# Nanobody design against a Cupin 2 conserved barrel domain protein

Target, a Cupin 2 conserved barrel domain protein: MTDTDQLATRTERRRLDDLEETPHAHVFDGEPRTVRLELAAGEGVPAHRHPERTIVCHVLKGTLEIRLGDEEYVLEAGELLKFDGRQEIAPEARTDATALLVLAPRADD

Starting nanobody, numbered sequentially like the target: QVQLQESGGGLVQAGGSLRLSCAASGSTVSVSSITWYRQAPGKQREWVATMWPGGTKKYASSVEGRFTLSRDNAKNTVYLQMNSLKPEDTAVYYCNLWEPLDEYWGQGTQVTVSS

Here is the predicted structure of the unmutated complex.
Amino acid sequence: MTDTDQLATRTERRRLDDLEETPHAHVFDGEPRTVRLELAAGEGVPAHRHPERTIVCHVLKGTLEIRLGDEEYVLEAGELLKFDGRQEIAPEARTDATALLVLAPRADD
Amino acid sequence: QVQLQESGGGLVQAGGSLRLSCAASGSTVSVSSITWYRQAPGKQREWVATMWPGGTKKYASSVEGRFTLSRDNAKNTVYLQMNSLKPEDTAVYYCNLWEPLDEYWGQGTQVTVSS
Repeated sequence: MTDTDQLATRTERRRLDDLEETPHAHVFDGEPRTVRLELAAGEGVPAHRHPERTIVCHVLKGTLEIRLGDEEYVLEAGELLKFDGRQEIAPEARTDATALLVLAPRADD
Repeated sequence: QVQLQESGGGLVQAGGSLRLSCAASGSTVSVSSITWYRQAPGKQREWVATMWPGGTKKYASSVEGRFTLSRDNAKNTVYLQMNSLKPEDTAVYYCNLWEPLDEYWGQGTQVTVSS
């Protein structure tokens, strides 16, 4: 074991379809925080914030509406949205929807 | 600082019931996602159930119909009512608070189900 081996974190691999946890599934341990979000049509998450995070949302299946403060974004499968966690965030599925969320520590401007 | 304290574990006969509590300080359970996980010796940690801020409740297939989440906002506490317990439910149960700010874990409470 070398000094560089002790510094590297373990490589992790996951298949999203194998995760049972819902509506939020932890895909990996630790940072970067990676979550599979599954919502049935009409389900949503109440308005909330992640003030220390920048979020990337990648819609994998279905249609997901994300309210960010006073703005609304409708995302179809294949679309990505990057947004600041300091604003109010309220996702709602228009159809059964699956999204991958990466909640990274906020980088300074 | 957010702190979580689990309680209510113990030894129980198969078919019995226990109620676990997760009391939070430094955060508000009504605006957080609270998740229960369990870990048996030699096994990976397993998701059990999640309550969202809006009250939506989701359960792992292995516990659905037997376990029930509830919340007492005045006590800032989430409960896991575990009924019809089986020996395979034996584990340390952890609560996890999914922030508004970050993710936090309790220390765990042991549940042992004898046959």

All structures and binding effects described here were computed rather than measured.

## CDR3 and the CDR2 tryptophan

Round 1 made p.Trp98Glu in the binder's CDR3, where the tryptophan lay against target strand residues His26 and Val35. The predicted interaction with the target suffered. No reliable binding pose emerged, probably because a charged glutamate could not replace a broad ring on this partly nonpolar surface. The starting design remained the parent, the best design so far.

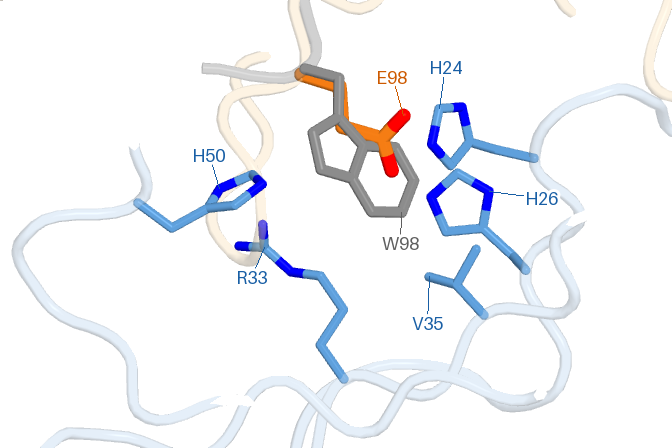
p.Trp98Glu near target His24, His26 and Val35, with the old side chain gray, the new one orange and target residues blue. The close-ups each come from a single predicted structure, whose polar contacts are dashed; the text follows the consensus of the predictions, so the two can differ.

Round 2 combined p.Trp52Tyr in CDR2 with p.Glu99His and p.Pro100Gly in CDR3. Trp52 had rested on target Pro23 and Leu39, while Glu99 grazed target His50 and Pro100 grazed Arg49 and His50. With these swaps, predicted affinity was roughly preserved, and the parent stayed.

The pose shifted. Tyr52 kept target Pro23 and hydrogen-bonded to Thr22, but His99 and Gly100 made little contact. Binder Leu101 gained target His48 and Leu103, and binder Asp102 bonded to His50, while binder Pro53 left Pro46. Gains and losses may have cancelled.

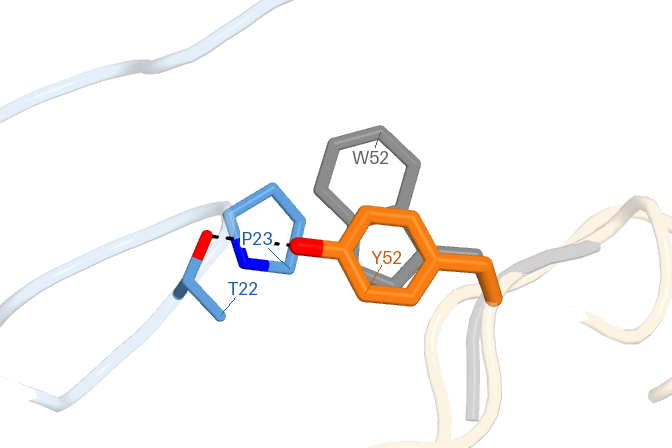
p.Trp52Tyr beside target Thr22 and Pro23.

Round 3 tried p.Glu99Thr alone, replacing the CDR3 glutamate that brushed target His50. The swap made for a worse predicted binder and was dropped. The variant could not be placed with confidence. So faint a contact hardly explained this, but threonine branches close to the backbone and may have disturbed the loop's shape.

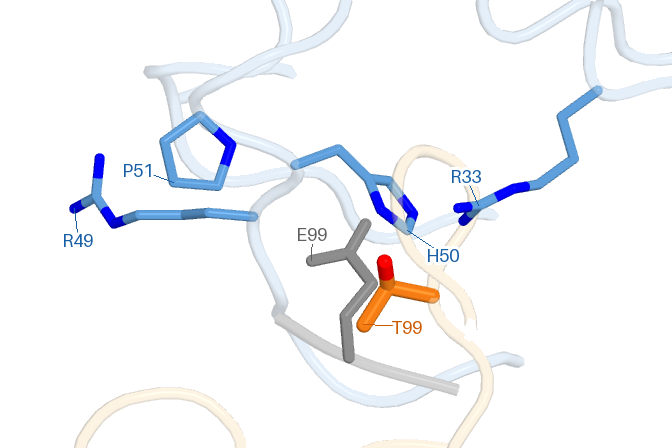
p.Glu99Thr near target Arg49, His50 and Pro51.

Round 4 replaced the same glutamate, at the edge of target His50, through p.Glu99Gln. The variant's computed affinity seemed about the same as the parent's, and the parent was kept. Gln99 held no lasting contact. Since glutamine retains glutamate's shape without its charge, the negative charge was apparently dispensable.

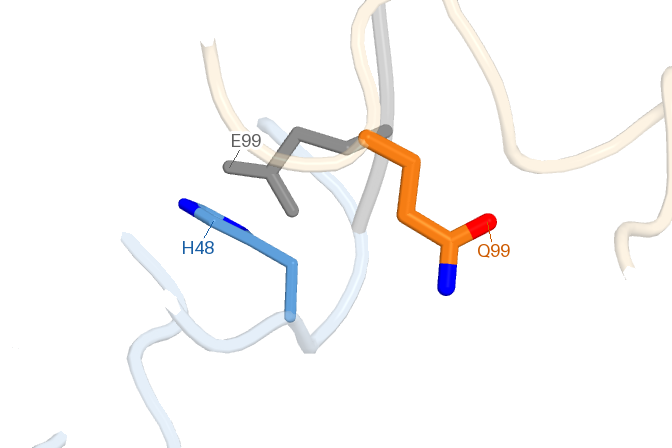
p.Glu99Gln near target His48.

## Binder Thr50 and the CDR3 tip

Round 5 altered the binder with p.Thr50Asn in CDR2 and p.Pro100Arg and p.Leu101Ile in CDR3. Thr50 had skimmed target Thr22 and Pro23, Pro100 had skimmed Arg49 and His50, and Leu101 had leaned on Pro51. The modelled grip loosened, and the set was discarded. No dependable pose was found. An arginine near target Arg49 could have been repelled, though no swap could be blamed individually.

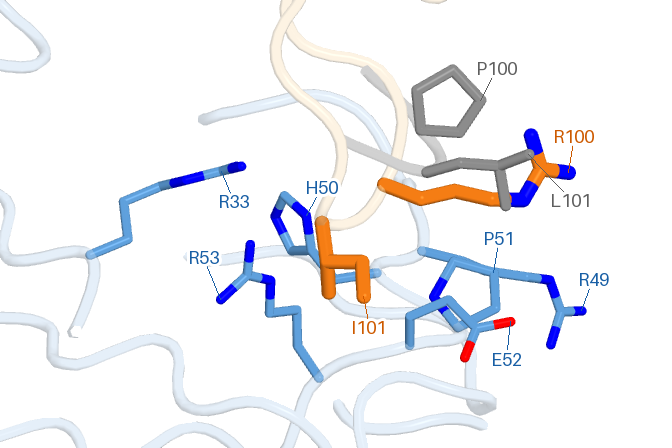
p.Leu101Ile and p.Pro100Arg near target Arg49, His50 and Pro51.

Round 6 made p.Thr50Leu by itself, at the CDR2 position lightly touching target Thr22 and Pro23. Predicted affinity declined from the parent's, so threonine stayed. The pose again became uncertain. With asparagine also part of an unfavorable variant, this site may have needed threonine's compact shape or its hydroxyl.

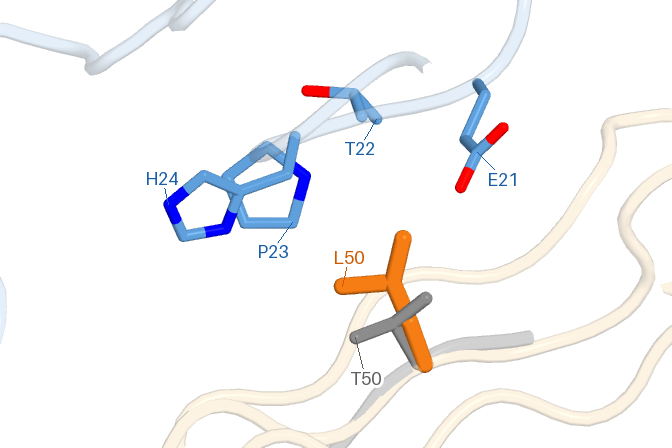
p.Thr50Leu beside target Glu21, Thr22, Pro23 and His24.

## CDR1 and its neighbors

Round 7 introduced p.Thr28Asp in CDR1, where the threonine had no stable contact with the target. The predicted interaction benefited greatly, and the variant became the parent. Asp28 made no stable contact either, so direct contacts did not explain the gain. An effect on loop shape or overall charge was possible.

The new parent's model also showed a fuller interface, with binder Trp52 reaching more of the target and binder Pro100 lying on the loop around target His48.

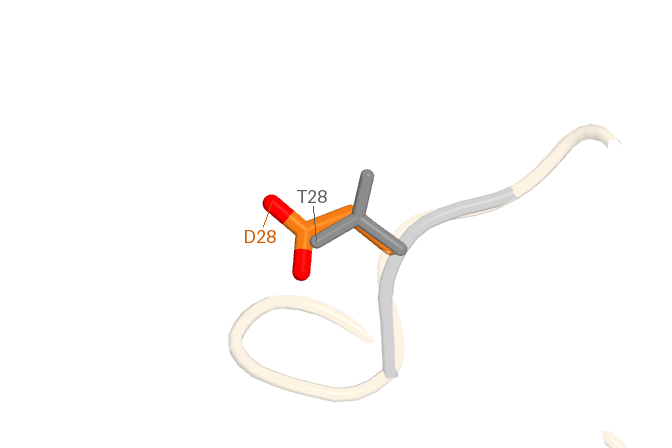
p.Thr28Asp, with no target residue close enough to be drawn.

Round 8 paired p.Thr35Arg in CDR1 with p.Thr50Trp in CDR2. Thr35 had just reached target Glu21 and His24, and Thr50 had sat against Pro23. Where these swaps were made, predicted affinity fell steeply, and neither was kept. No credible pose remained. Two much larger side chains probably crowded this stretch of the target, outweighing any attraction between arginine and target Glu21.

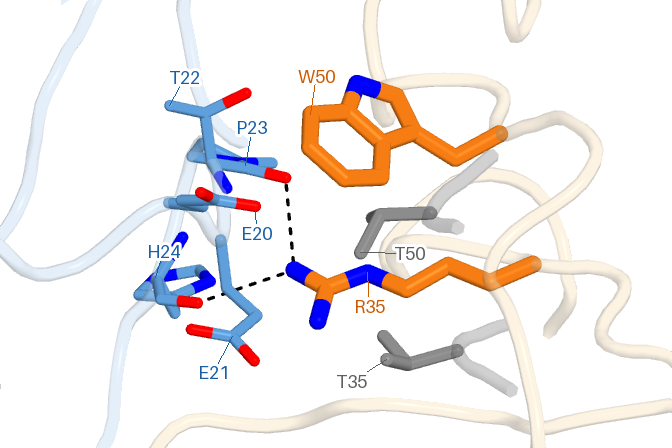
p.Thr50Trp and p.Thr35Arg facing the target segment from Glu20 to His24.

## Binder positions 52 and 100

Round 9 brought together p.Asp28Ser, p.Trp52Tyr and p.Pro100Gly. Asp28 had been clear of the target, whereas Trp52 covered target Pro23, His24, Leu37, Leu39 and Val45. Pro100 had pressed on target Val45 and His48 and made a backbone hydrogen bond to His50. Together the swaps made for a far worse predicted binder, and the parent stood.

Ser28 touched nothing steadily. Tyr52 bonded to target Thr22 and met Pro23 and Glu43, while Gly100 made only glancing contacts. Binder Thr50 gained a bond to the Thr22 backbone, but binder Tyr37 lost its bond to His26 and binder Pro53 left Pro46. The other two swaps had been tolerated in round 2, which made removing Asp28 a plausible, unproven cause.

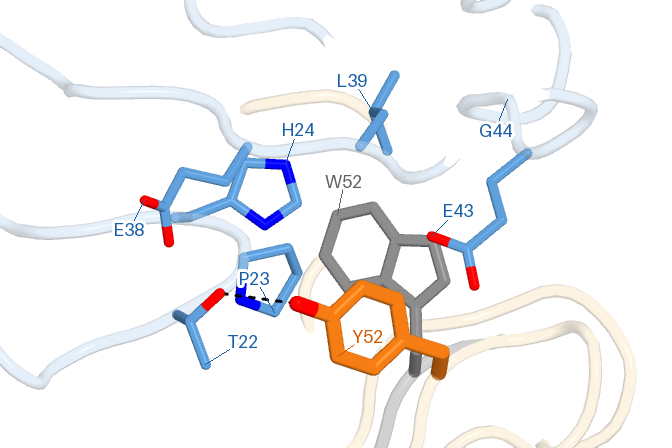
p.Trp52Tyr among target Thr22, Pro23, His24 and Glu43.

Round 10 combined p.Ile34Val, p.Trp52Phe and p.Pro100Gly. Ile34 in CDR1 had no regular target partner, Trp52 occupied the patch around target Pro23, and Pro100 lay on Val45 and His48. The variant's computed affinity appeared far lower than the parent's, and it was set aside. Its pose was unresolved. Phenylalanine lacks the hydrogen-bonding group of tryptophan or tyrosine, and valine may have weakened the nanobody's internal packing, but these effects were not separated.

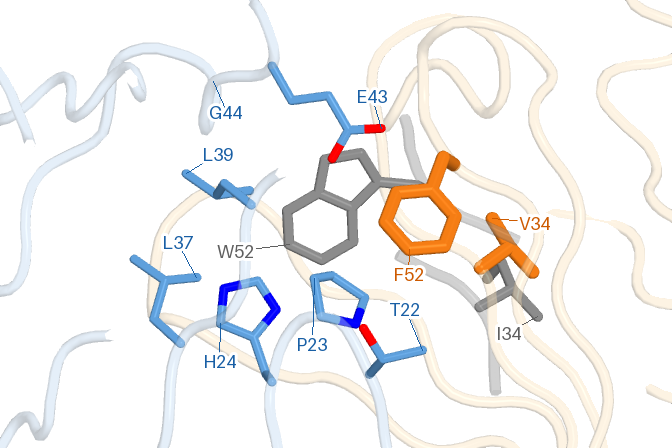
p.Trp52Phe and p.Ile34Val, with target Pro23, His24, Leu37 and Leu39.

Round 11 altered the binder only by p.Pro100Ile, replacing the proline that contacted target Val45, His48 and His50. Its predicted hold on the target weakened, so proline was retained. Ile100 still met Val45 and His48, but the backbone bond to His50 disappeared. Binder Thr50 and Trp52 gained contacts with target Thr22, while Trp52 lost His24, Leu37 and Val45. The branched side chain may have changed how the whole binder sat.

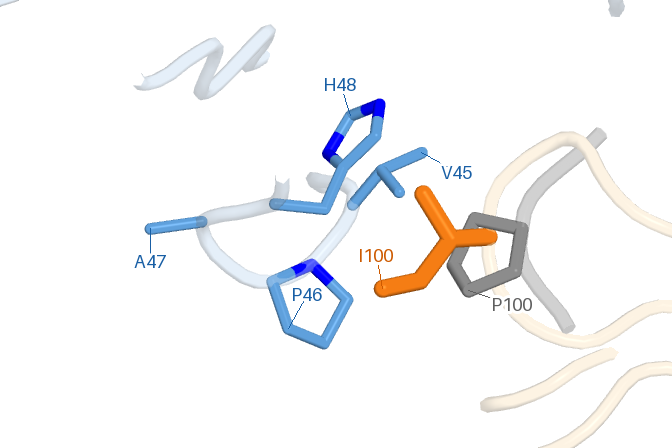
p.Pro100Ile against target Val45, Pro46, Ala47 and His48.

## CDR1 and CDR3 around target His24 and His48

Round 12 made p.Ser33Phe in CDR1 together with p.Glu99His and p.Pro100Gly. Ser33 had touched and hydrogen-bonded to target His24. Glu99 had no persistent contact, and Pro100 still engaged target Val45, His48 and His50. Predicted affinity improved over the parent's, and all three swaps were carried forward.

Phe33 lay on target Pro23 and His24, while His99 and Gly100 only brushed the His48 region. Binder Thr50 bonded to the Thr22 backbone, and binder Trp52 traded His24 and Leu37 for Thr22. Binder Tyr37 lost its bond to His26. An aromatic ring suits the faces of proline and histidine, and glycine may have let CDR3 adjust, although credit belonged to the set.

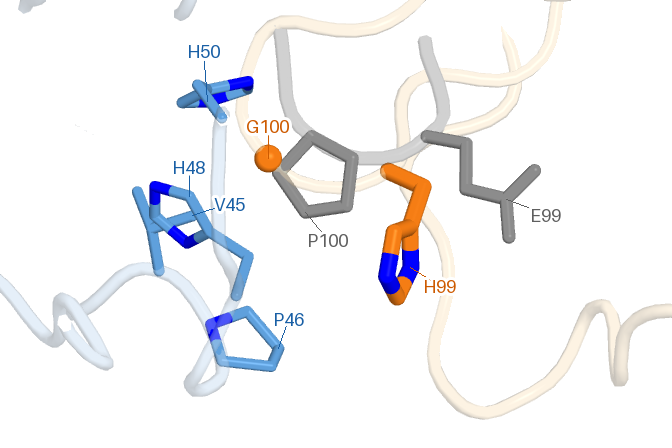
p.Pro100Gly and p.Glu99His near target Val45, His48 and His50.

Round 13 tested p.Phe33Ile with p.Gly100Tyr. Phe33 had covered target Pro23 and His24, and Gly100 had hovered near His24, Val45, His48 and His50. The modelled interaction suffered badly, and the parent was unchanged. Ile33 touched Pro23 and Val45 but not His24, Tyr100 reached target His48 and Ile89, and binder Trp52 lost a hydrogen bond to Glu43. Losing the ring at 33, adding bulk at 100, or both may have spoiled the fit.

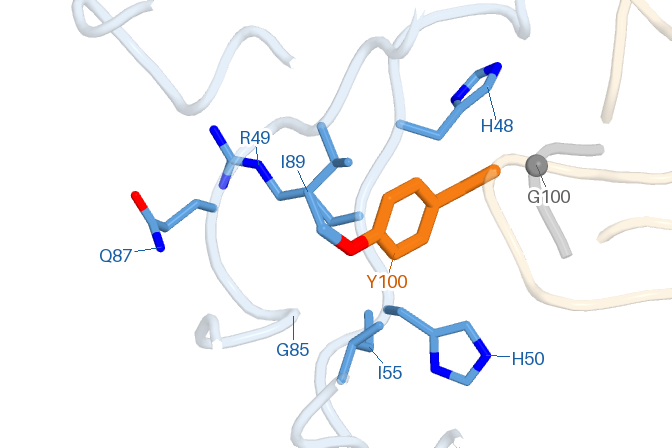
p.Gly100Tyr among target His48, His50, Ile55 and Ile89.

Round 14 made p.Val31Thr at a CDR1 position that scarcely reached target Pro46. Predicted affinity was essentially preserved, and the swap was not adopted. Thr31 made the same marginal contact. The two side chains are similar in shape, and polarity seemed to matter little at this rim.

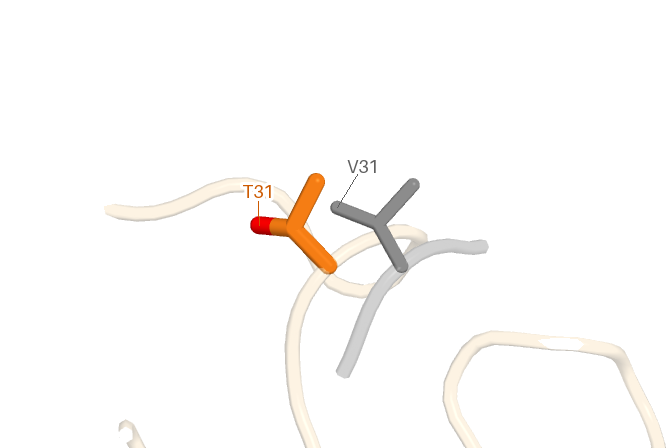
p.Val31Thr, with no target residue near enough to appear.

Round 15 combined p.Phe33Trp with p.Leu101Phe and p.Glu103Arg in CDR3. Phe33 had rested on target Pro23 and His24. Binder Leu101 had packed against the target's His50, Leu101 and Leu103, with backbone bonds to Arg33 and His50. Binder Glu103 had bonded to target His26 and formed a salt bridge with Arg33. The combination made for a much worse predicted binder and was rejected.

Trp33 added target Val45, and Phe101 spread onto His48, Ile55, Ile89 and Pro91 but lost the backbone bond to Arg33. Arg103 kept His26 without the salt bridge. Binder Asp102 paired with target Arg33 instead, and binder Tyr37 came off His26. The extra contacts did not compensate, perhaps because the larger rings strained the fit or the new arginine repelled target Arg33.

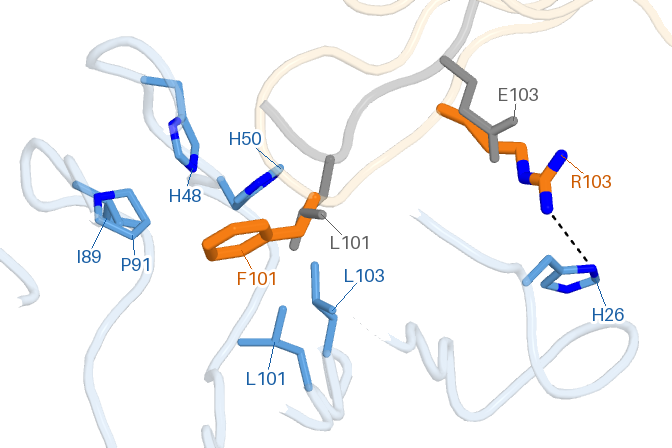
p.Leu101Phe and p.Glu103Arg near target His26, His48, His50, Leu101 and Leu103.

## The surface around target Pro23

Round 16 paired p.Trp52Tyr with p.Lys57Thr, both in CDR2. Trp52 had contacted target Thr22, Pro23 and Glu43, hydrogen-bonding to the last, while Lys57 had no consistent partner. The variant's computed affinity appeared higher than the parent's, and it became the new parent.

Tyr52 kept Pro23 and Glu43 without the hydrogen bond, and Thr57 stayed clear of the target. These contacts did not account for the gain. Given tyrosine's mixed history, it may have fitted better alongside binder Phe33, or removing the lysine may have helped indirectly.

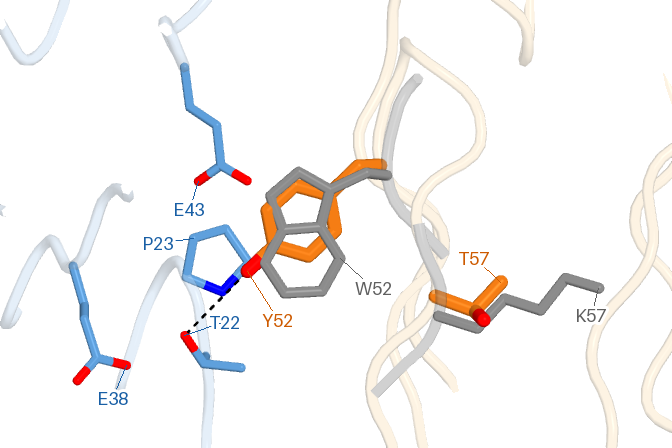
p.Trp52Tyr and p.Lys57Thr, with target Thr22, Pro23, Glu38 and Glu43.

Round 17 altered the binder with p.Phe33Leu and p.Gly100Ser. Phe33 had spanned target Pro23, His24 and Val45, while Gly100 lightly touched His24, Val45, His48 and His50. The predicted grip slackened, and the parent was kept.

The pose moved, leaving Leu33 on target Pro23 and Pro46 and Ser100 grazing Ala47 and His48. Binder Trp98 gained Val45 and His48, and binder Leu101 gained His48. However, binder Tyr37, Trp47 and Thr50 lost packing on target His26, Thr22 and Pro23, respectively. Like isoleucine, leucine missed His24, suggesting that the ring helped seat the binder, though serine may also have contributed.

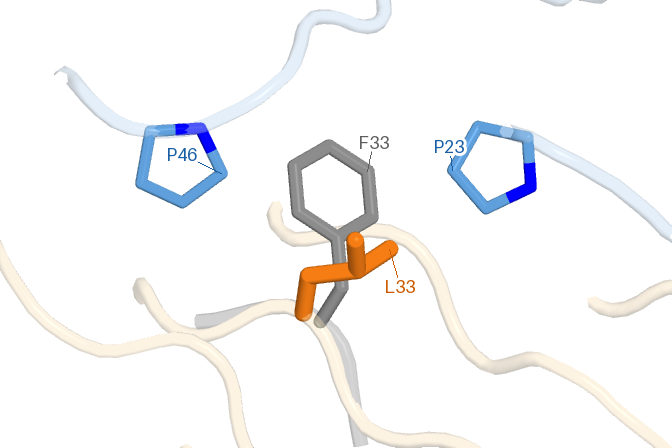
p.Phe33Leu beside target Pro23 and Pro46.

## What the predictions favored

The best design overall came from round 16 and carried p.Thr28Asp, p.Ser33Phe, p.Trp52Tyr, p.Lys57Thr, p.Glu99His and p.Pro100Gly. It had a confidently modelled interface and was predicted to bind far better than the starting nanobody.

Final sequence: QVQLQESGGGLVQAGGSLRLSCAASGSDVSVSFITWYRQAPGKQREWVATMYPGGTTKYASSVEGRFTLSRDNAKNTVYLQMNSLKPEDTAVYYCNLWHGLDEYWGQGTQVTVSS

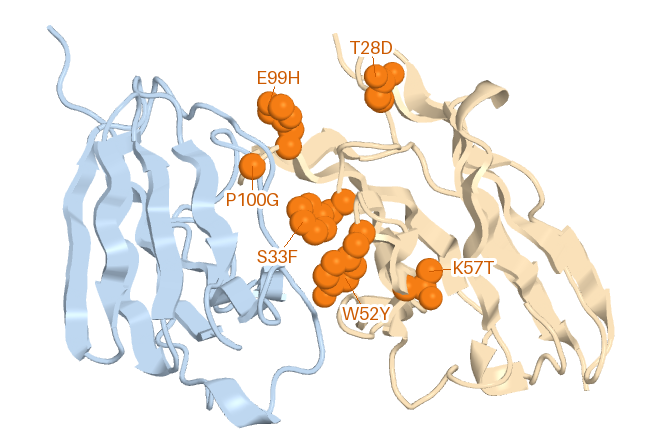
The final complex, with the target pale blue, the binder pale orange and side chains that differ from the start as orange spheres.

Around target Pro23, the predictions favored aromatic cover from binder Phe33 and Tyr52, with a compact Thr50 bonding to the target's Thr22 backbone. Binder Tyr37, Trp47, Lys58 and Ser61 also held target residues 20 to 22, and Pro53 met target Pro46, but none of these was varied.

In CDR3, the favored arrangement put tryptophan at 98 against target His24 and His26, and histidine at 99 against His48. Position 100 suited proline or glycine, depending on the surrounding swaps. Leucine at 101 lay against target Val35, His50, Leu101 and Leu103, while binder Asp102 bonded to His50 and an acid at 103 paired with target Arg33. Away from the interface, aspartate at binder position 28 gave the largest predicted gain.

The predictions argued against glutamate at binder position 98, threonine at 99, isoleucine at 100 and leucine at 50. More tentatively, since these came in combinations, they discouraged aliphatic residues at 33, bulk at 35, 50 or 100, phenylalanine at 52 or 101, and a positive charge at 103.